Swapping interface residues in a minibinder against DNA-deoxyinosine glycosylase

The target is DNA-deoxyinosine glycosylase from an uncultured Methanoregula species.

Target sequence: MIHNTPSPGTETPPGGGLLPECGDDPRVLILGSFPSILSLQGRMYYGNPKNRFWRIMEDLFSIRASLPYKERIEQIKVHRVAIWDVICCCSREGSADSKIRDPVFNDIGGFLSSHPEITLIALNGSTAARYFRKSFRDPEVEVVALPSTSPAHARARYEEILEKWKILKDAAG

Starting binder sequence: QFLSEFARQQFRIALFFEMLEFFDENADGDKESWPEVFEEFKEYVKEFNLPEEFEGEFEELYEEVKEEF

All structures and outcomes here come from computation, and none has been measured in an experiment.

1. E18D and F48W, applied to the starting binder, yield a tighter predicted binder. On helix 1, D18 keeps the glutamate's hydrogen bond to the backbone of target I37 and adds one to S36, so the shorter acid may fit this spot better. On helix 2, W48 covers target I37 and L38 as F48 does, although its backbone loses a hydrogen bond to Q41. Binder Y44 also gains a bond to the backbone of target A152. Neither swap can take sole credit, and both carry forward in the incumbent, the best design so far.

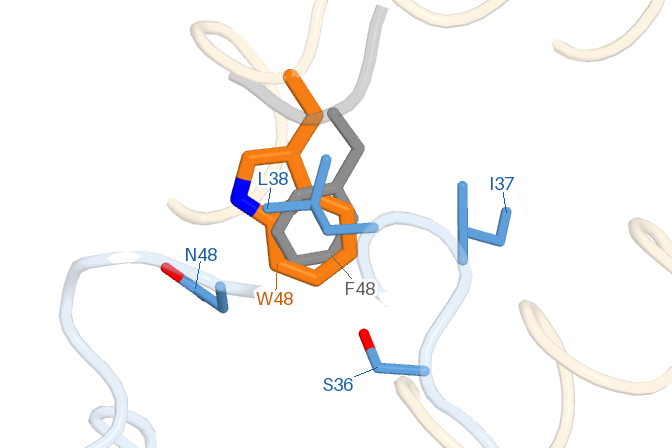
F48W beside target S36, I37, L38 and N48, with the old side chain in gray, the new one in orange and target residues in blue. In every panel, a dashed line is a polar contact in that particular model; the text goes by what most predictions agree on, which may be fewer bonds.

2. Under D24Q, E47D and E68Y, predicted binding is about the same as the incumbent's. These binder positions, one on each helix, lose their salt bridges to target R130, K50 and K134, respectively. In exchange, Y68 lies against target R130 and Y131 and hydrogen-bonds to the arginine, while binder E64 pairs with target R101. The gains plausibly offset the losses, and the incumbent stays.

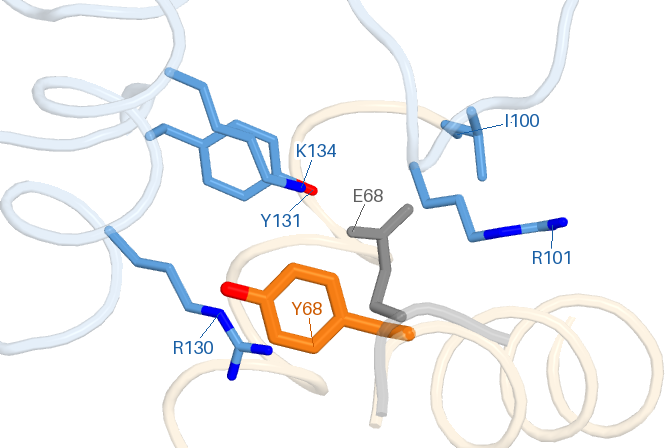
E68Y with target R130, Y131 and K134.

3. Should Q10R, I13S and E64M be made, recognition of the target is expected to continue largely unaltered. On helix 1, R10 keeps the hydrogen bond to the backbone of target G16 and lies more fully along that loop, but approaches the like charge of target R43. The small S13 retains target F34 while losing C90 and I100. On helix 3, M64 trades a bond to the backbone of target I100 for nonpolar contact. None of the swaps is kept.

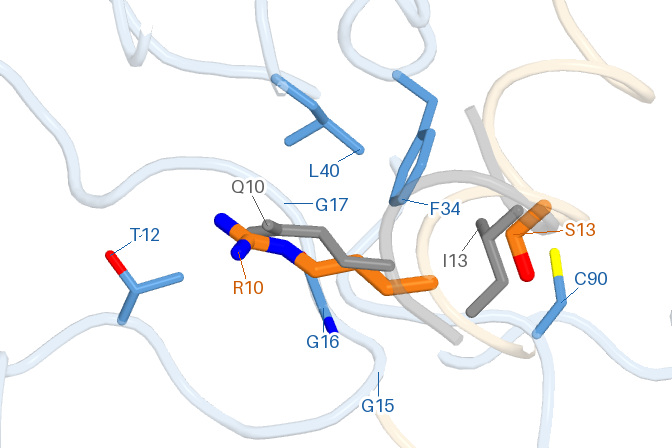
Q10R and I13S with target G15, G16, F34, L40 and C90.

4. For the F11L, L20A and G29D variant, the predicted verdict is an equivalent binder. On helix 1, L11 holds target I37 but lets go of Q41, and A20 only grazes target T127, where leucine meets both T127 and Y131. Binder loop position 29 has no lasting contact either way. The bulk at 11 and 20 seems dispensable here, but the incumbent stands.

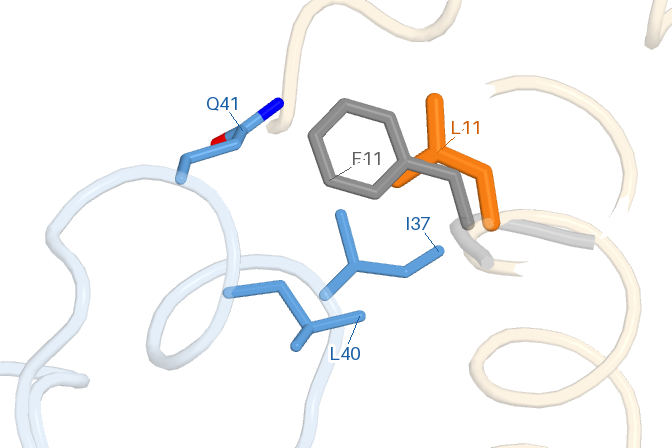
F11L with target I37, L40 and Q41.

5. D18L with E67Q versus the incumbent: predicted to be far weaker. Leucine has no side-chain oxygen to accept hydrogen bonds, and L18 loses the aspartate's hold on target S36 and the I37 backbone. On helix 3, Q67 gives up a salt bridge to target K99. The loss of a polar anchor at 18 is a likely cause, although the missing charge at 67 may contribute. Both swaps are dropped.

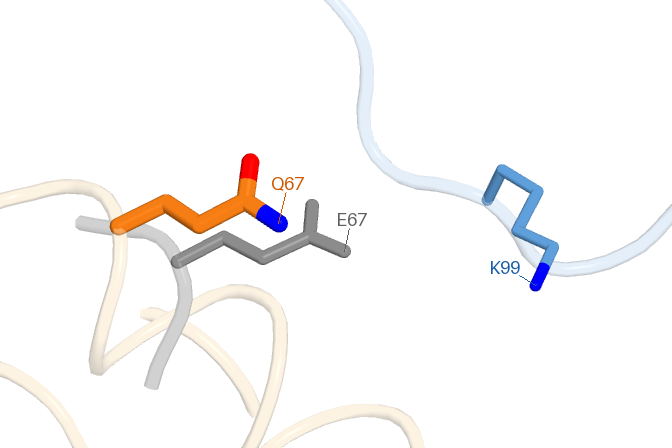
E67Q with target K99.

6. F16D and D18L, applied to the incumbent, yield a far looser predicted binder and are discarded. On helix 1, D16 still meets target I100, but now offers a charge to a hydrophobic side chain. L18 again loses its partners, and binder L15 and W48 both come away from target I37. Two large setbacks sharing D18L point toward the aspartate's importance, though neither tests it alone.

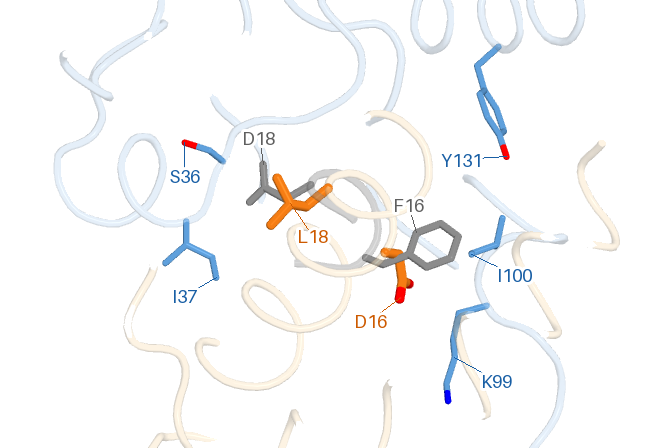
F16D and D18L with target S36, I37 and I100.

7. Under Q9N, F11L and I13M, modelled binding is essentially unaffected. The longer, flexible M13 keeps target F34, C90 and I100 and also reaches C89 and P103. Against that, L11 only brushes target I37, and binder E47 loses its salt bridge to target K50. Binder position 9 remains peripheral. Better filling at 13 may be cancelled by the losses, and the incumbent is retained.

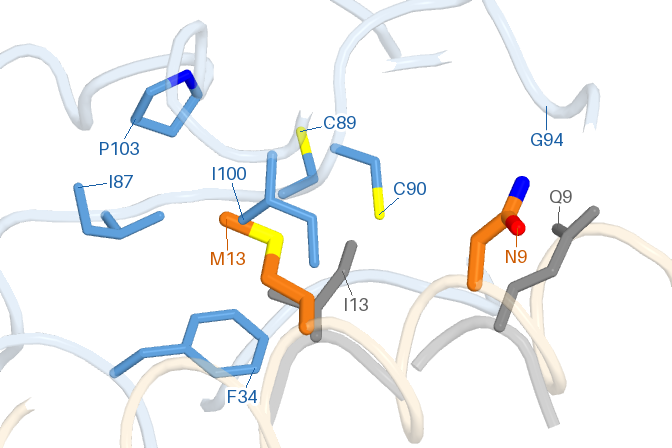
I13M and Q9N with target F34, C89, C90, G94, I100 and P103.

8. Should Q9N and F16K be made, predicted recognition stays about level, so neither is adopted. N9 gives up only glancing contacts. K16 still rests on target I100 and adds a hydrogen bond to its backbone. Lysine carries several methylenes beneath its charged tip, which may let it stand in for the ring here.

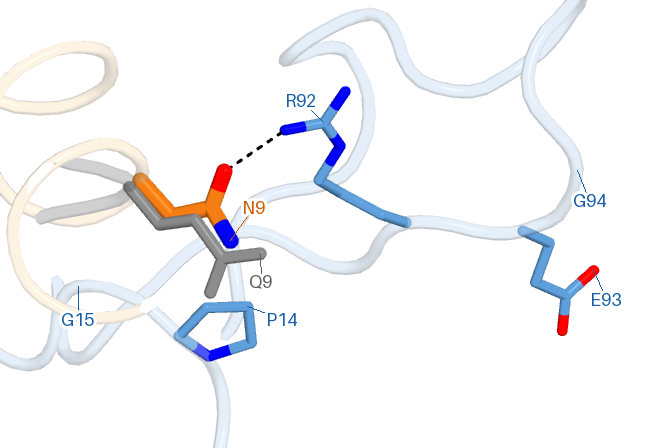
Q9N with target G15, R92, E93 and G94.

9. For Q9Y, I13T and N26L, the computed verdict is an impaired binder. Y9 gains hydrogen bonds to the backbone of target C90 and S91, but T13 loses target I100. At the far end of helix 1, L26 exchanges a bond to the backbone of target A152 for contact with R155. Binder Y44 also loses target A152, and binder D18 its bond to target S36. These scattered losses appear to outweigh the tyrosine's new bonds, and the incumbent stays.

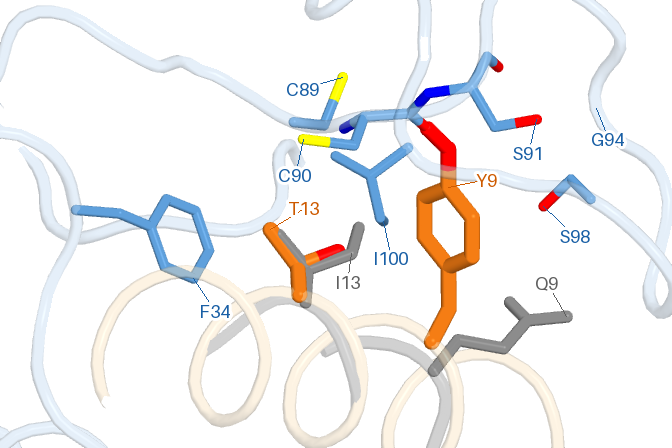
Q9Y and I13T with target F34, C90, S91 and I100.

10. Q10R, I13M and A14G versus the incumbent: predicted to be stronger. R10 lies along target G15, G16 and L40 with the G16 backbone bond intact, and M13 adds target C89 to the isoleucine's contacts. Where A14 presses on target F34 and I37, G14 skims the stretch from F34 to I37, and binder F17 now reaches target S33. Removing the methyl may let helix 1 settle better against this stretch, despite glycine's usual cost in a helix. Q10R and I13M each appear earlier in neutral variants, but with other swaps, so the credit cannot be divided. All three join the new incumbent.

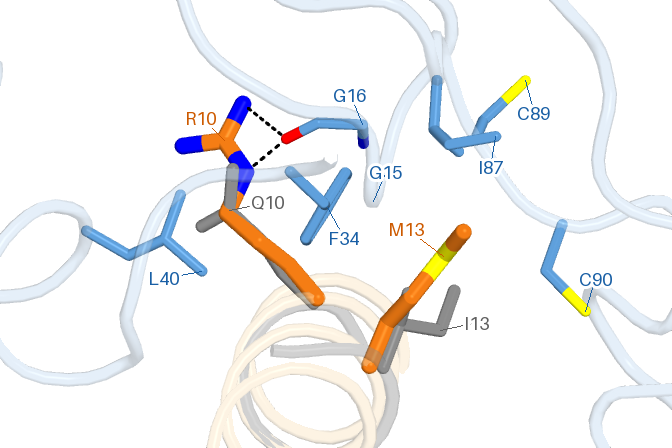
Q10R and I13M with target G15, G16, F34, L40, C89 and C90.

11. R10H, F11I and R12H, applied to this new incumbent, yield a looser predicted binder. H10 moves its hydrogen bond from the backbone of target G16 to that of G15, and exchanges L40 for C89. I11 keeps target I37 but loses L40 and Q41, while H12 trades a bond to the backbone of target S98 for contact with I100. Reduced coverage of the target helix around L40 may be the cost. Nothing carries forward.

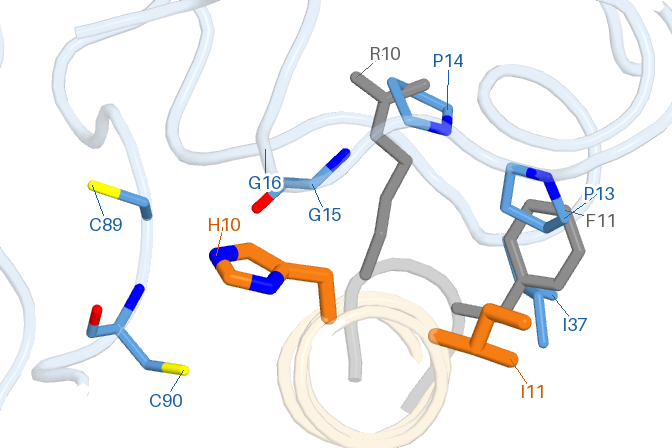
R10H and F11I with target G15, G16, I37 and C89.

12. Under F17L and E60K, predicted binding is far worse, and both are rejected. In the middle of helix 1, L17 still meets target F34, I87 and Y131 but loses S33. On helix 3, K60 loses faint contact with target D97 and K99, and binder E64 and E68 lose their hydrogen bonds to target I100 and Y131. Leucine may underfill an aromatic pocket, or the charge reversal may disturb helix 3. The modest contact changes do not fully explain so large a drop.

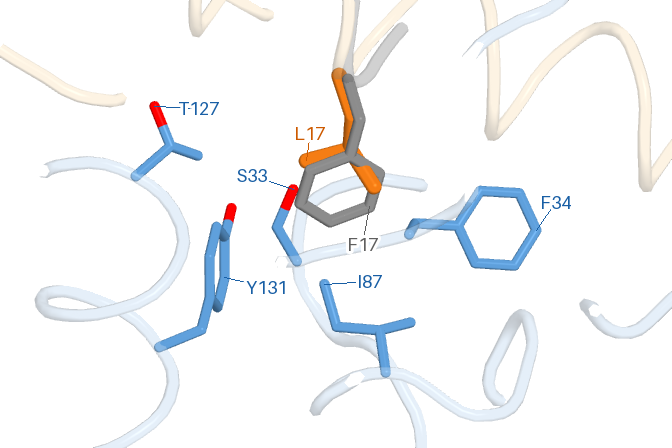
F17L with target S33, F34, I87 and Y131.

13. Should E5D, M13F and E25R be made, recognition is expected to deteriorate sharply. D5 loses only a slight touch on target G94, and F13 actually adds target I87. R25 keeps a hydrogen bond to target H153 but loses A152, as does binder N26. The rigid ring may crowd its pocket, or arginine may be unwelcome near target R155. As in variant 9, a poorer result accompanies lost contact with target A152. The incumbent holds.

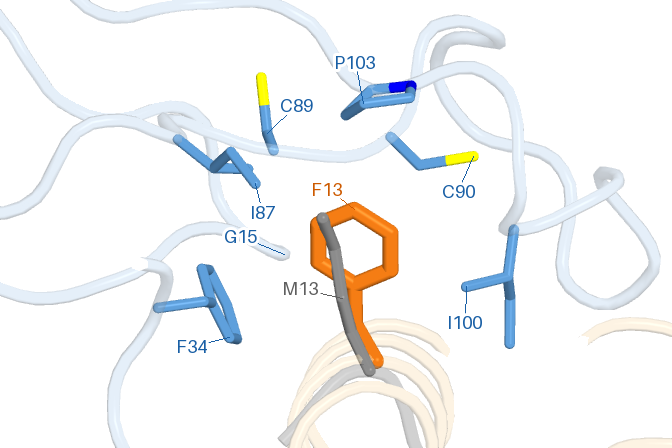
M13F with target F34, I87, C89, C90 and I100.

14. For F16K and N49G, the predicted verdict is an equivalent binder. This time K16 makes no lasting contact with target I100, and binder E64 loses its bond to that residue's backbone. Binder loop position 49 stays clear of the target before and after. Together with variant 8, this suggests that the ring at 16 is optional, though the incumbent is unchanged.

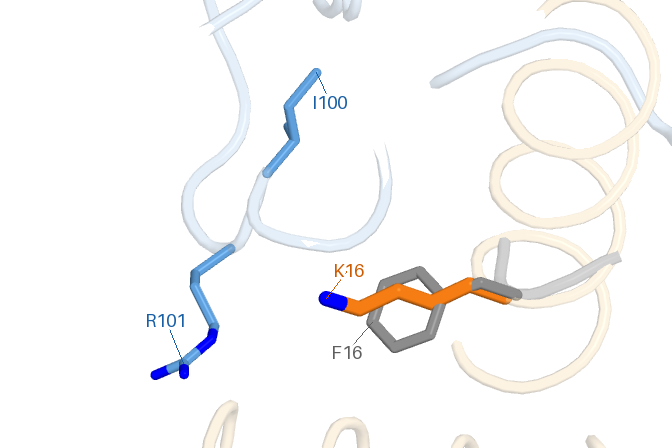
F16K with target I100 and R101.

15. R12L, G14L and E60K versus the incumbent: far weaker in the prediction. L12 loses the hydrogen bond to the backbone of target S98, which K60 merely grazes. L14 gains firm contact with target F34, I37 and L40, yet binder R10 and F11 both lose L40, as though the leucine props the helix away. That fits a preference for a small residue at 14, but E60K also features in the large drop of variant 12 and remains a suspect. None is kept.

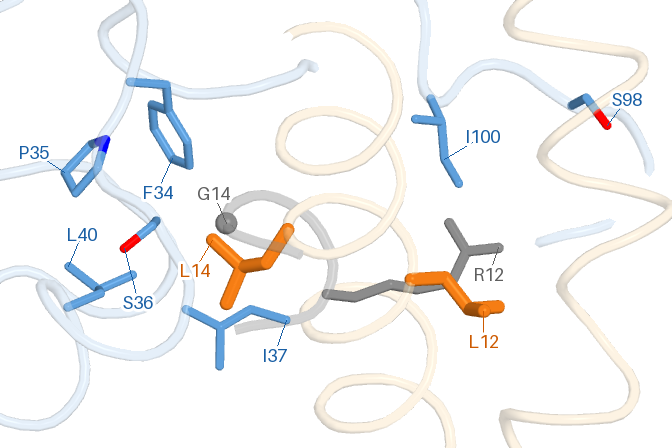
G14L and R12L with target F34, I37, L40 and S98.

16. Y44D, L50I and E64R, applied together, yield a looser predicted binder. D44 loses the tyrosine's contact with target P151 and A152, including the backbone hydrogen bond. R64 gives up target K99 and the I100 backbone and puts a positive charge near target R101. In the binder loop, I50 still meets target I37, so the other two swaps are the likelier causes. The incumbent remains.

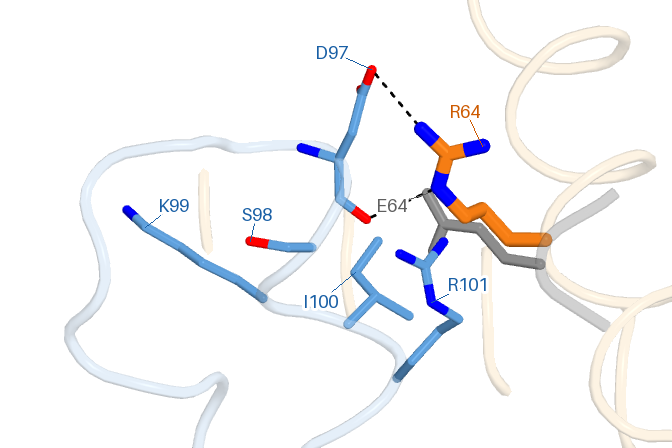
E64R with target K99, I100 and R101.

17. Under R10D, E47Q and L50I, computed binding is far worse, and the variant is set aside. No reliable placement on the target emerges, so its contacts cannot explain the result. Judging from the incumbent, aspartate may be too short to replace R10 along target G15, G16 and L40, and neutral Q47 cannot form the salt bridge to target K50. That bridge also disappears in neutral variants 2 and 7, which casts more suspicion on R10D.

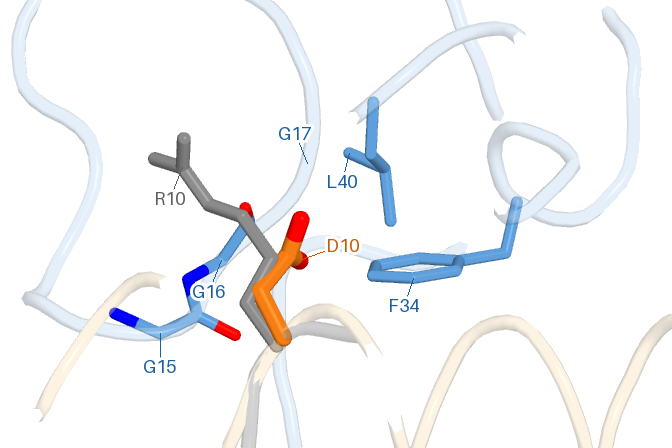
R10D, with the variant laid onto the earlier design's pose, beside target G15, G16, G17, F34 and L40.

18. Should D18P and L20Y be made, recognition is predicted to deteriorate. P18 still touches target S36 but loses the hydrogen bonds to it and to the I37 backbone, and proline may also distort helix 1. Y20 keeps the leucine's partners, target T127 and Y131. Binder G14 gains a backbone bond to target I37, while binder F11, F17 and W48 each lose some contact. The result again fits a need for hydrogen bonding at 18, and neither swap is kept.

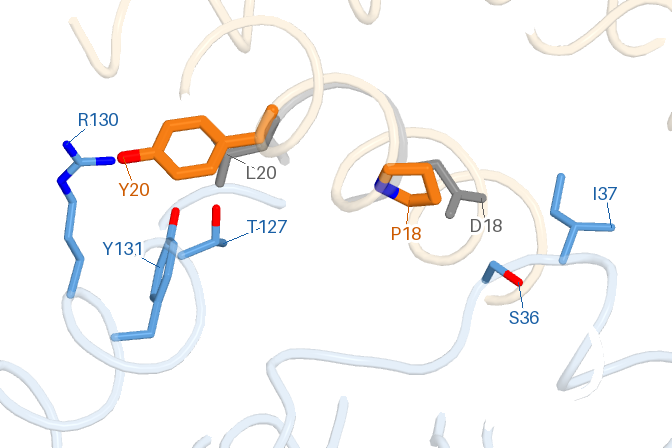
L20Y and D18P with target S36, I37, T127 and Y131.

The best design overall is variant 10, which carries Q10R, I13M, A14G, E18D and F48W. It is predicted to bind better than the starting design, and its interface is modelled with confidence.

Final sequence: QFLSEFARQRFRMGLFFDMLEFFDENADGDKESWPEVFEEFKEYVKEWNLPEEFEGEFEELYEEVKEEF

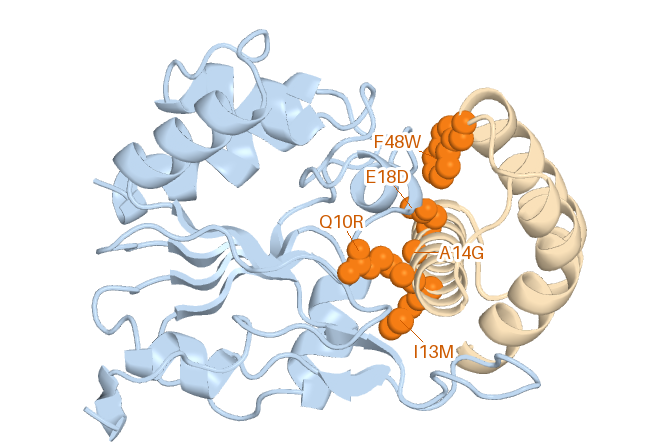
The whole final complex, with the target in pale blue, the binder in pale orange and side chains that differ from the start as orange spheres.

So what does this target want? Every variant combines swaps, so preferences at single positions are inferences. The predictions favor an interface carried by binder helix 1, with a short acid at 18 to hydrogen-bond to target S36 and the I37 backbone, and very little bulk at 14. They favor a flexible hydrophobic side chain at 13 against target F34, C89, C90 and I100, phenylalanine at 17 among target F34, I87 and Y131, and a long hydrogen-bond donor at 10 beside target G16.

Around that core, the predictions favor keeping binder E25, N26 and Y44 on the target loop from P151 to H153, and an aromatic residue at 48 over target I37 and L38. The binder appears to tolerate leucine at 11, lysine at 16 and alanine at 20. The swaps to avoid are those that accompany predicted losses, especially leucine or proline at 18, leucine at 14 or 17, aspartate at 10 or 44, phenylalanine at 13, and positive charges in place of the acids at 25, 60 and 64.